# Designing a minibinder against a GatB/YqeY domain

The target was a bacterial GatB/YqeY domain-containing protein, possibly a single domain of it. Its site was a mostly helical surface with hydrophobic side chains set among charged ones.

Target sequence: MLTKKTFEDALHDAMRQKDETAKNTYKILLSSIKMLEIEKGIIADDVIIQGILQKEIKMRRESINEFLKGDRSDLIKLAEIEIALLEKFLPVQMSEEDIKKAVADAIKETGALLPSDMGKVMKVLVPKLAGQASADRISSAVRSLLS

Starting binder, 84 residues: MSERRERVVRKLEEIIKELKKYKVKTPKEALVILRDLIRRYAVDSSPEDLREMLKIVREAFPKLRSNPRAYLDFVEELLKALKA

Computed backbone of the complex, before any changes:
Amino acid sequence: MLTKKTFEDALHDAMRQKDETAKNTYKILLSSIKMLEIEKGIIADDVIIQGILQKEIKMRRESINEFLKGDRSDLIKLAEIEIALLEKFLPVQMSEEDIKKAVADAIKETGALLPSDMGKVMKVLVPKLAGQASADRISSAVRSLLS
Amino acid sequence: MSERRERVVRKLEEIIKELKKYKVKTPKEALVILRDLIRRYAVDSSPEDLREMLKIVREAFPKLRSNPRAYLDFVEELLKALKA
């Protein structure tokens, strides 16, 4: 069960170990949690924090694509370390093949035929795969199989 | 100038100094790194300080018009990152 305290403790541990990359990674994550809590007027629960983790991972993968264009292997290696640190807190993620299989099953079960049916497929899949695949990965697979 | 604005300007100066250490080659590299630096420094900042920081970045925007593409993309990406 993830809470804000989980990452406050991880930050303090990274500071004690003088692990600069982990320290900066957890500071950024805590900042993201803080901003969401203020914006929405809520306290982030386990599900919300898992969503933030997946978003932070996605942002770093997008940064890697940009760093590849500049041949910045140093920044790529750093971003890969940060992704690994964040992934430790998520359940094992479904492979793309397993996501596609789950999407195909949901399309068959809902009778979806057209891209306009994406909403009813997503209603079934998002809760079913929560924690194991981000909504972005699910929606991309649904869009791909319905096109 | 308010005490909040002075505090925020000092933080921005530290962030820019650290950004320069990365020796970025493109505006997009600078935006990615600056986004992370601002978010890292924001962990100890009040929401009000963070809003003031964003305001200062936006106010500096017109003064960078001599190279508008590099600086416009920079500020826009910064604003997107802080709203994400």

All structures and binding effects described here were computed, and none came from measurements.

The binder's second helix made most of the starting contacts, running from target R72 and F67 past I28 to K34. The following loop also met target K34, and the third helix touched target M35 and I38. Each variant was made from the best design so far and compared with it.

## 1. S45M

For the S45M variant, the predicted strength of binding grew. Binder position 45, in the loop after the second helix, hydrogen-bonded to target K34 through its backbone with either residue. Elsewhere, the backbone of binder V43 gained a hydrogen bond to target S31, and binder R39 came near the like charge of target R60. Methionine added no contact of its own, so any benefit was probably indirect. S45M was carried forward.

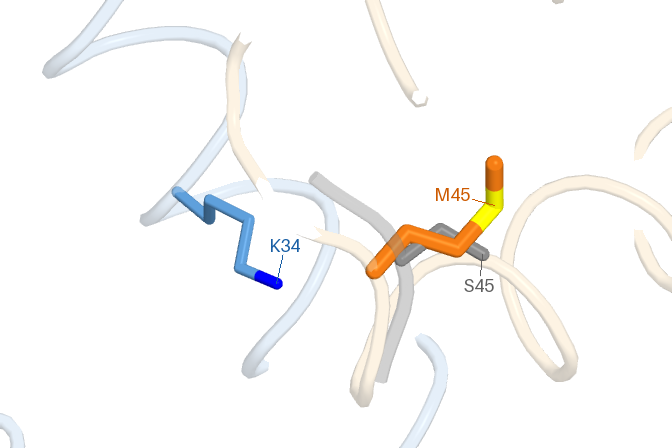
S45M near target K34, with the old side chain in gray, the new one in orange and target residues in blue. Dashes in these pictures mark polar contacts in a single prediction; some don't hold up in repeat predictions, and the text doesn't count them.

## 2. R51V

Relative to the best design so far, R51V made the predicted interaction much weaker. Binder R51, in the third helix, had only grazed target I38, yet the variant could not be docked with confidence. So light a contact does not explain the loss, though valine's poor fit to helices may have contributed. R51 stayed.

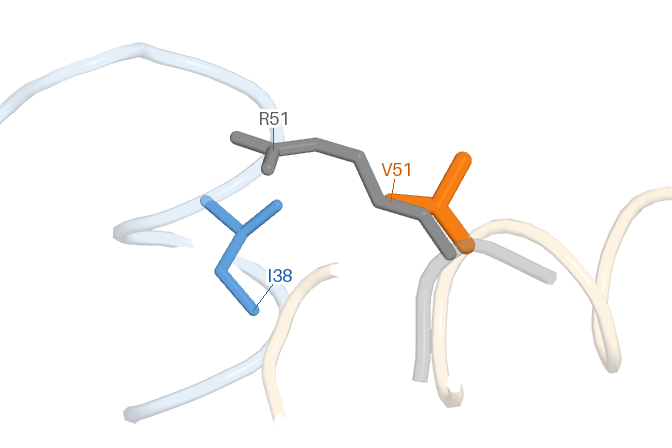
R51V beside target I38.

## 3. M45D

Note: M45D was expected to weaken the complex with the target. The loop residue lost its backbone hydrogen bond to target K34, and the binder shifted. It gained contacts with target E66, F67 and G70 but lost others with N24, I28 and S31. Aspartate formed no salt bridge with the lysine, and a second negative charge beside binder D44 may have disturbed the loop. M45 was retained.

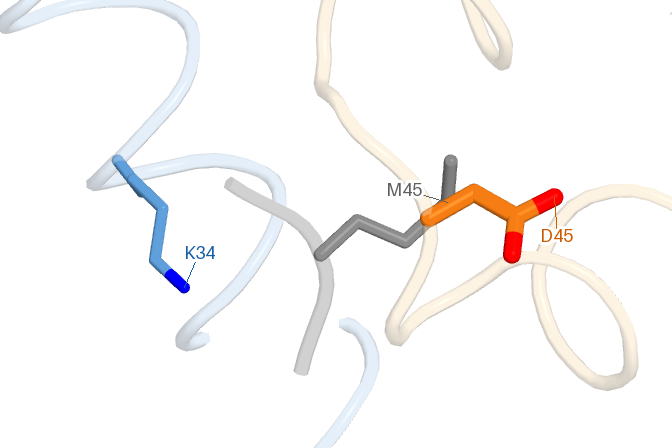
M45D near target K34.

## 4. R39K

For the R39K variant, modelled binding became stronger. Binder R39, in the second helix, had packed against target I28 and M35, hydrogen-bonded to S31 and S32, and formed a salt bridge with E56. Lysine preserved all of this, added packing against target S31, and was no longer close to target R60.

Binder D36 now paired with that arginine, although it also approached target E56. The smaller cation plausibly reached the acid with less repulsion from R60. R39K joined the design.

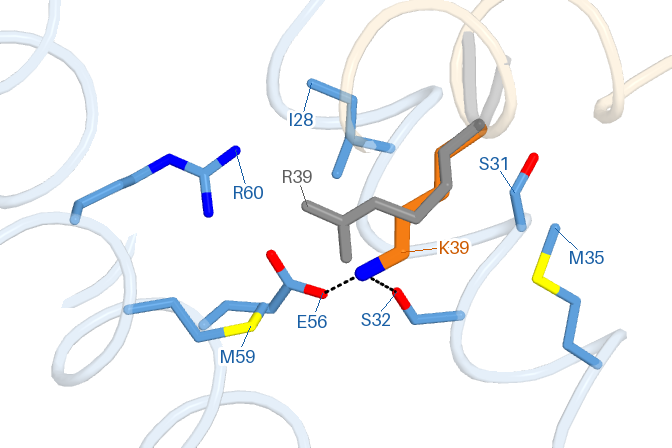
R39K among target I28, S31, S32, M35, E56 and R60.

## 5. D36L and D44V

Compared with the best design so far, D36L with D44V made the predicted interaction far weaker, and no reliable binding arrangement emerged. Binder D36, in the second helix, had rested against target I28 and paired with R60, while loop residue D44 had only brushed target K34. Leucine cannot form a salt bridge, which suggests one cause, but the edits were not tested separately. Both were discarded.

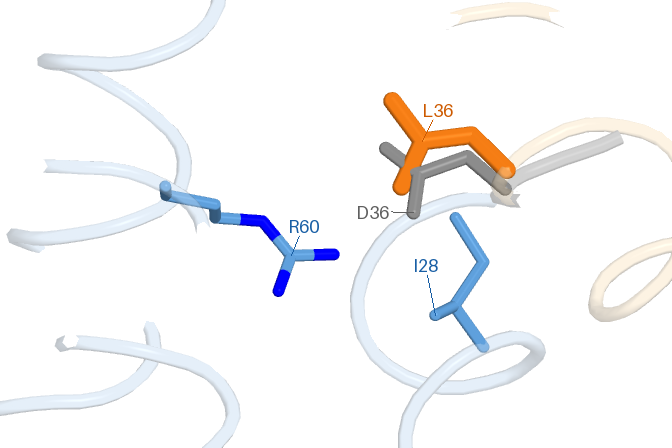
D36L with target I28 and R60.

## 6. K39E

Note: K39E was expected to weaken the complex greatly. Glutamate at binder position 39 still packed against target I28 and M35 and hydrogen-bonded to S31 and S32. However, it lost the packing against S31, and the salt bridge with target E56 became a meeting of negative charges. With so much else preserved, charge reversal was the likeliest cause. K39 remained.

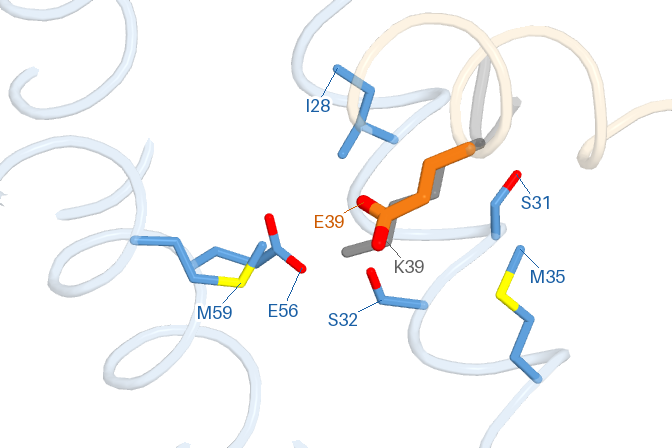
K39E among target I28, S31, S32, M35 and E56.

## 7. A84Q

For the A84Q variant, the predicted strength of binding stayed about the same. Neither alanine nor glutamine at the binder's C-terminus made a lasting contact with the target, so the added polar group had no partner there. The edit was not kept.

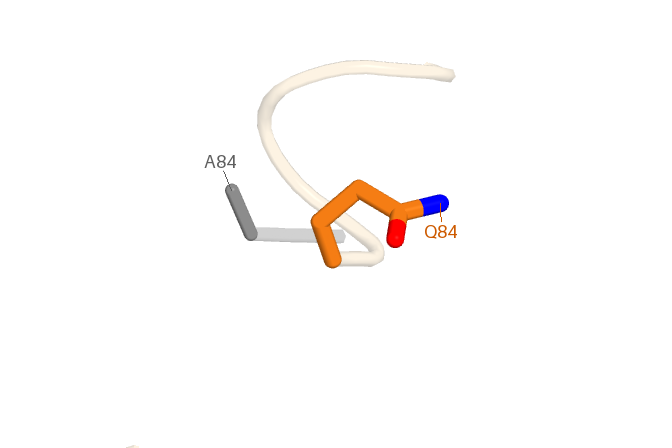
A84Q, with no target residue close enough to be drawn.

## 8. K28Q

Relative to the best design so far, K28Q left the modelled interaction essentially unchanged. Binder K28, early in the second helix, lay against target E66 without forming a salt bridge, and glutamine packed there too. The positive charge apparently contributed little. K28 stayed.

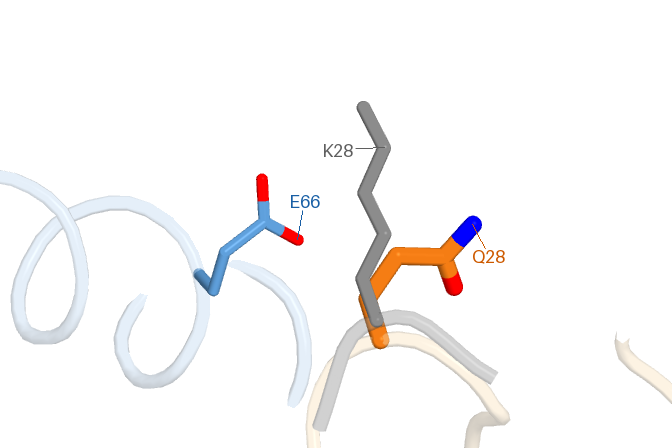
K28Q beside target E66.

## 9. K28A and D36E

Note: K28A with D36E was expected to weaken the complex. Alanine at binder position 28 still touched target E66. The longer acid at position 36 kept the salt bridge to target R60 and moved clear of E56, but it stopped packing against I28 and remained near E82. That lost packing may have mattered, although neither edit was isolated. Neither was carried forward.

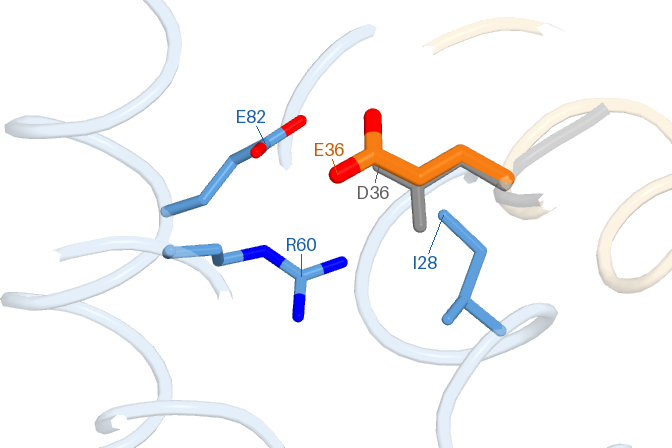
D36E with target I28, R60 and E82.

## 10. M45L

For the M45L variant, predicted binding held roughly steady. Leucine preserved the loop's backbone hydrogen bond to target K34. Methionine and leucine had thus both done better than serine or aspartate, suggesting that a sizeable nonpolar residue suited this binder loop. M45 was kept.

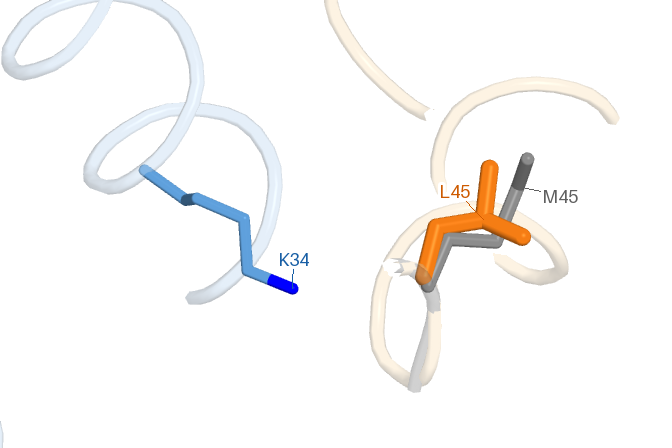
M45L near target K34.

## 11. R35L and V43A

Against the best design so far, R35L with V43A made the predicted interaction weaker. In the second helix, binder R35 had lightly touched target M59, whereas leucine made no stable contact. Alanine at position 43 retained valine's packing against target K27 and its backbone hydrogen bonds to S31 and K34.

Between the two positions, binder K39 lost its packing against target S31 and its hydrogen bond to S32. The pair may have unsettled that lysine, and both edits were dropped.

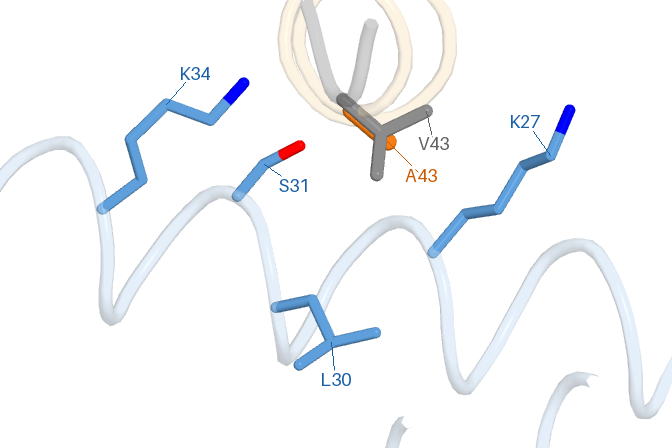
V43A with target K27, L30, S31 and K34.

## 12. L50P

Note: L50P was expected to weaken the complex. Binder L50, in the third helix, had packed against target K34 and M35, while proline reached only M35. A few contacts appeared elsewhere, but binder Y22 left target L75, and binder K39 lost its packing against target S31 and its bond to S32. Proline lacks the amide hydrogen that helices rely on, so it may have distorted the binding face. L50 was retained.

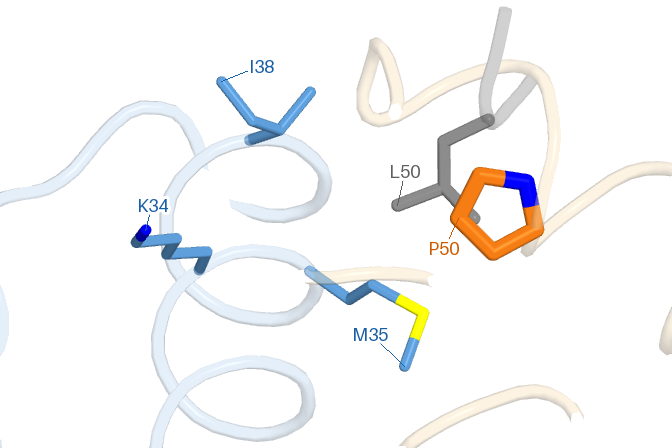
L50P with target K34, M35 and I38.

## 13. K39V and R40Y

For the variant combining K39V and R40Y, predicted binding fell sharply, and its placement on the target became uncertain. Valine could not replace the salt bridge from binder K39 to target E56. Tyrosine put a bulky ring where binder R40 had hydrogen-bonded to target N24 and packed against N24 and I28. Losing the cation at position 39 fitted the K39E result, but the tyrosine could also have been responsible. Neither edit was adopted.

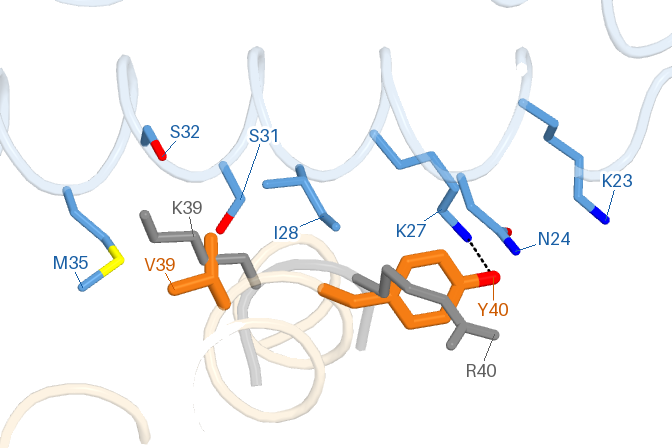
K39V and R40Y near target N24, K27, I28, S31, S32 and M35.

## 14. K28E

Relative to the best design so far, K28E made the modelled interaction neither appreciably stronger nor weaker. Glutamate still packed against target E66, despite their like charges. In contrast to K39E, this reversal broke no salt bridge, and water may have screened the repulsion at the interface's edge. The binder kept K28.

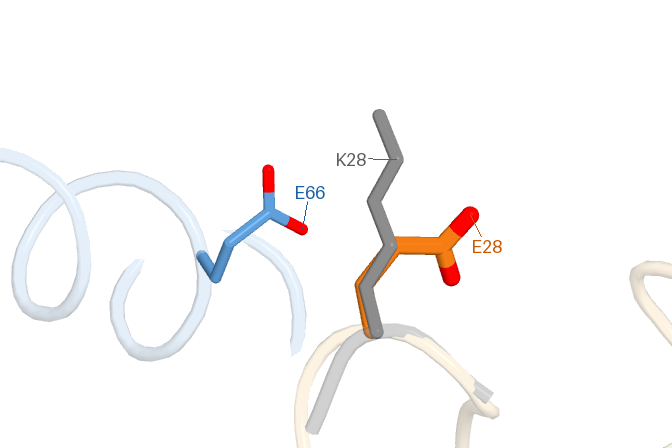
K28E beside target E66.

## 15. V32I and R40I

Note: V32I with R40I was expected to strengthen the complex. Both positions lay in the binder's second helix. V32 had packed only against target F67, while the larger isoleucine also reached S63 and E66. I40 gave up arginine's hydrogen bond to target N24 but still packed against N24 and I28.

Binder I33, V43 and L50 also gained contacts with target L30, I38 and L75, the first with L75, the second with L30 and the third with I38. Closer hydrophobic packing was a plausible explanation, though neither edit could be credited alone. Both were carried forward.

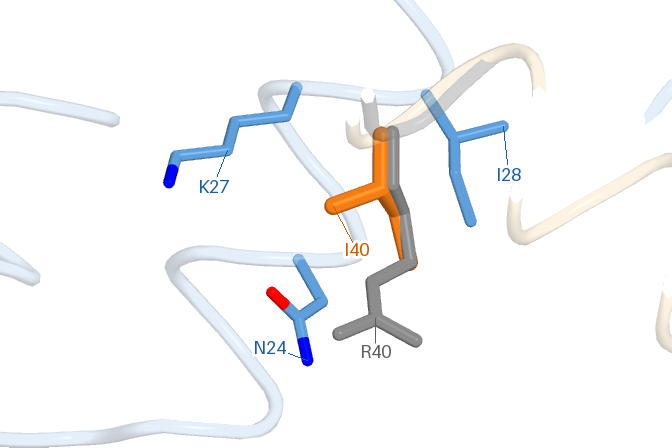
R40I with target N24, K27 and I28.

## 16. L50I and L82F

For the variant with L50I and L82F, the predicted strength of binding increased. Isoleucine at binder position 50 packed against target K34, M35 and I38, just as leucine had. Position 82, in the fifth helix, made no persistent target contact with either residue.

The backbone of binder K23 gained a hydrogen bond to target R72, while binder A42, V43 and L54 lost contacts with target K34, L30 and M35, respectively. These changes did not clearly explain the gain or reveal which edit produced it. Both edits were kept.

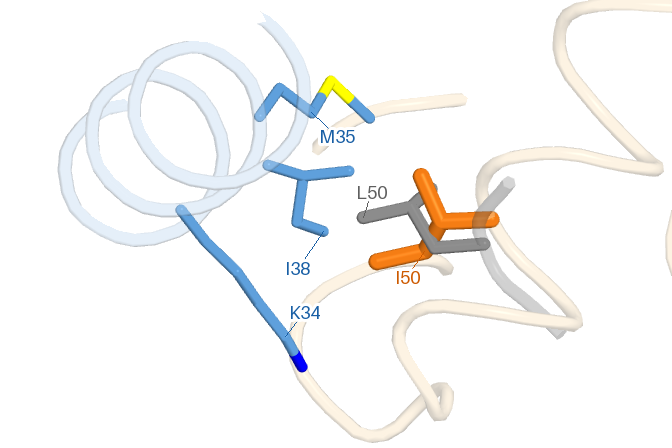
L50I with target K34, M35 and I38.

## 17. I50V

Compared with the best design so far, I50V left the predicted interaction about as strong. The shorter valine lost target K34 but still packed against M35 and I38. Binder A42 regained its backbone hydrogen bond to target K34, and binder L54 again touched M35, perhaps compensating. I50 stayed.

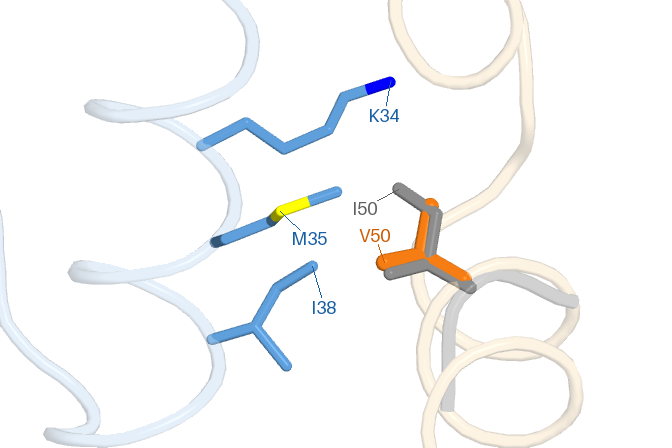
I50V with target K34, M35 and I38.

## What this target wants from a binder

The best design overall came from variant 16 and carried V32I, R39K, R40I, S45M, L50I and L82F. It was predicted to bind far better than the starting design, with a confidently modelled interface.

Final binder: MSERRERVVRKLEEIIKELKKYKVKTPKEALIILRDLIKIYAVDMSPEDIREMLKIVREAFPKLRSNPRAYLDFVEELLKAFKA

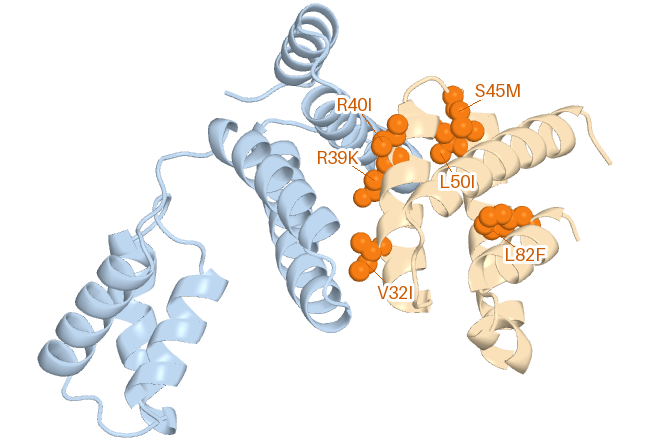
The final complex, with the target in pale blue, the binder in pale orange and the side chains that differ from the start as orange spheres.

The predictions favored a positive charge at binder position 39, with lysine ahead of arginine, to pair with target E56 beside S31 and S32. Next to it, the best design kept D36, which bridged to target R60 and packed against I28. At one end of the site, binder E29 and the backbones of Y22 and K23 held target R72.

Around these polar contacts, the predictions favored nonpolar side chains: isoleucines at binder positions 32 and 40, tested only together, against target F67 and I28, and isoleucine or valine at 50 against target M35 and I38. Methionine or leucine suited binder position 45, whose backbone bonded to target K34. Binder positions 28 and 84 tolerated the single edits tried.

The predictions argued against an acid at binder position 39 or 45, proline at 50 and valine at 51. Replacing D36, or changing R35 and V43, also lowered predicted binding, but that evidence came only from paired edits.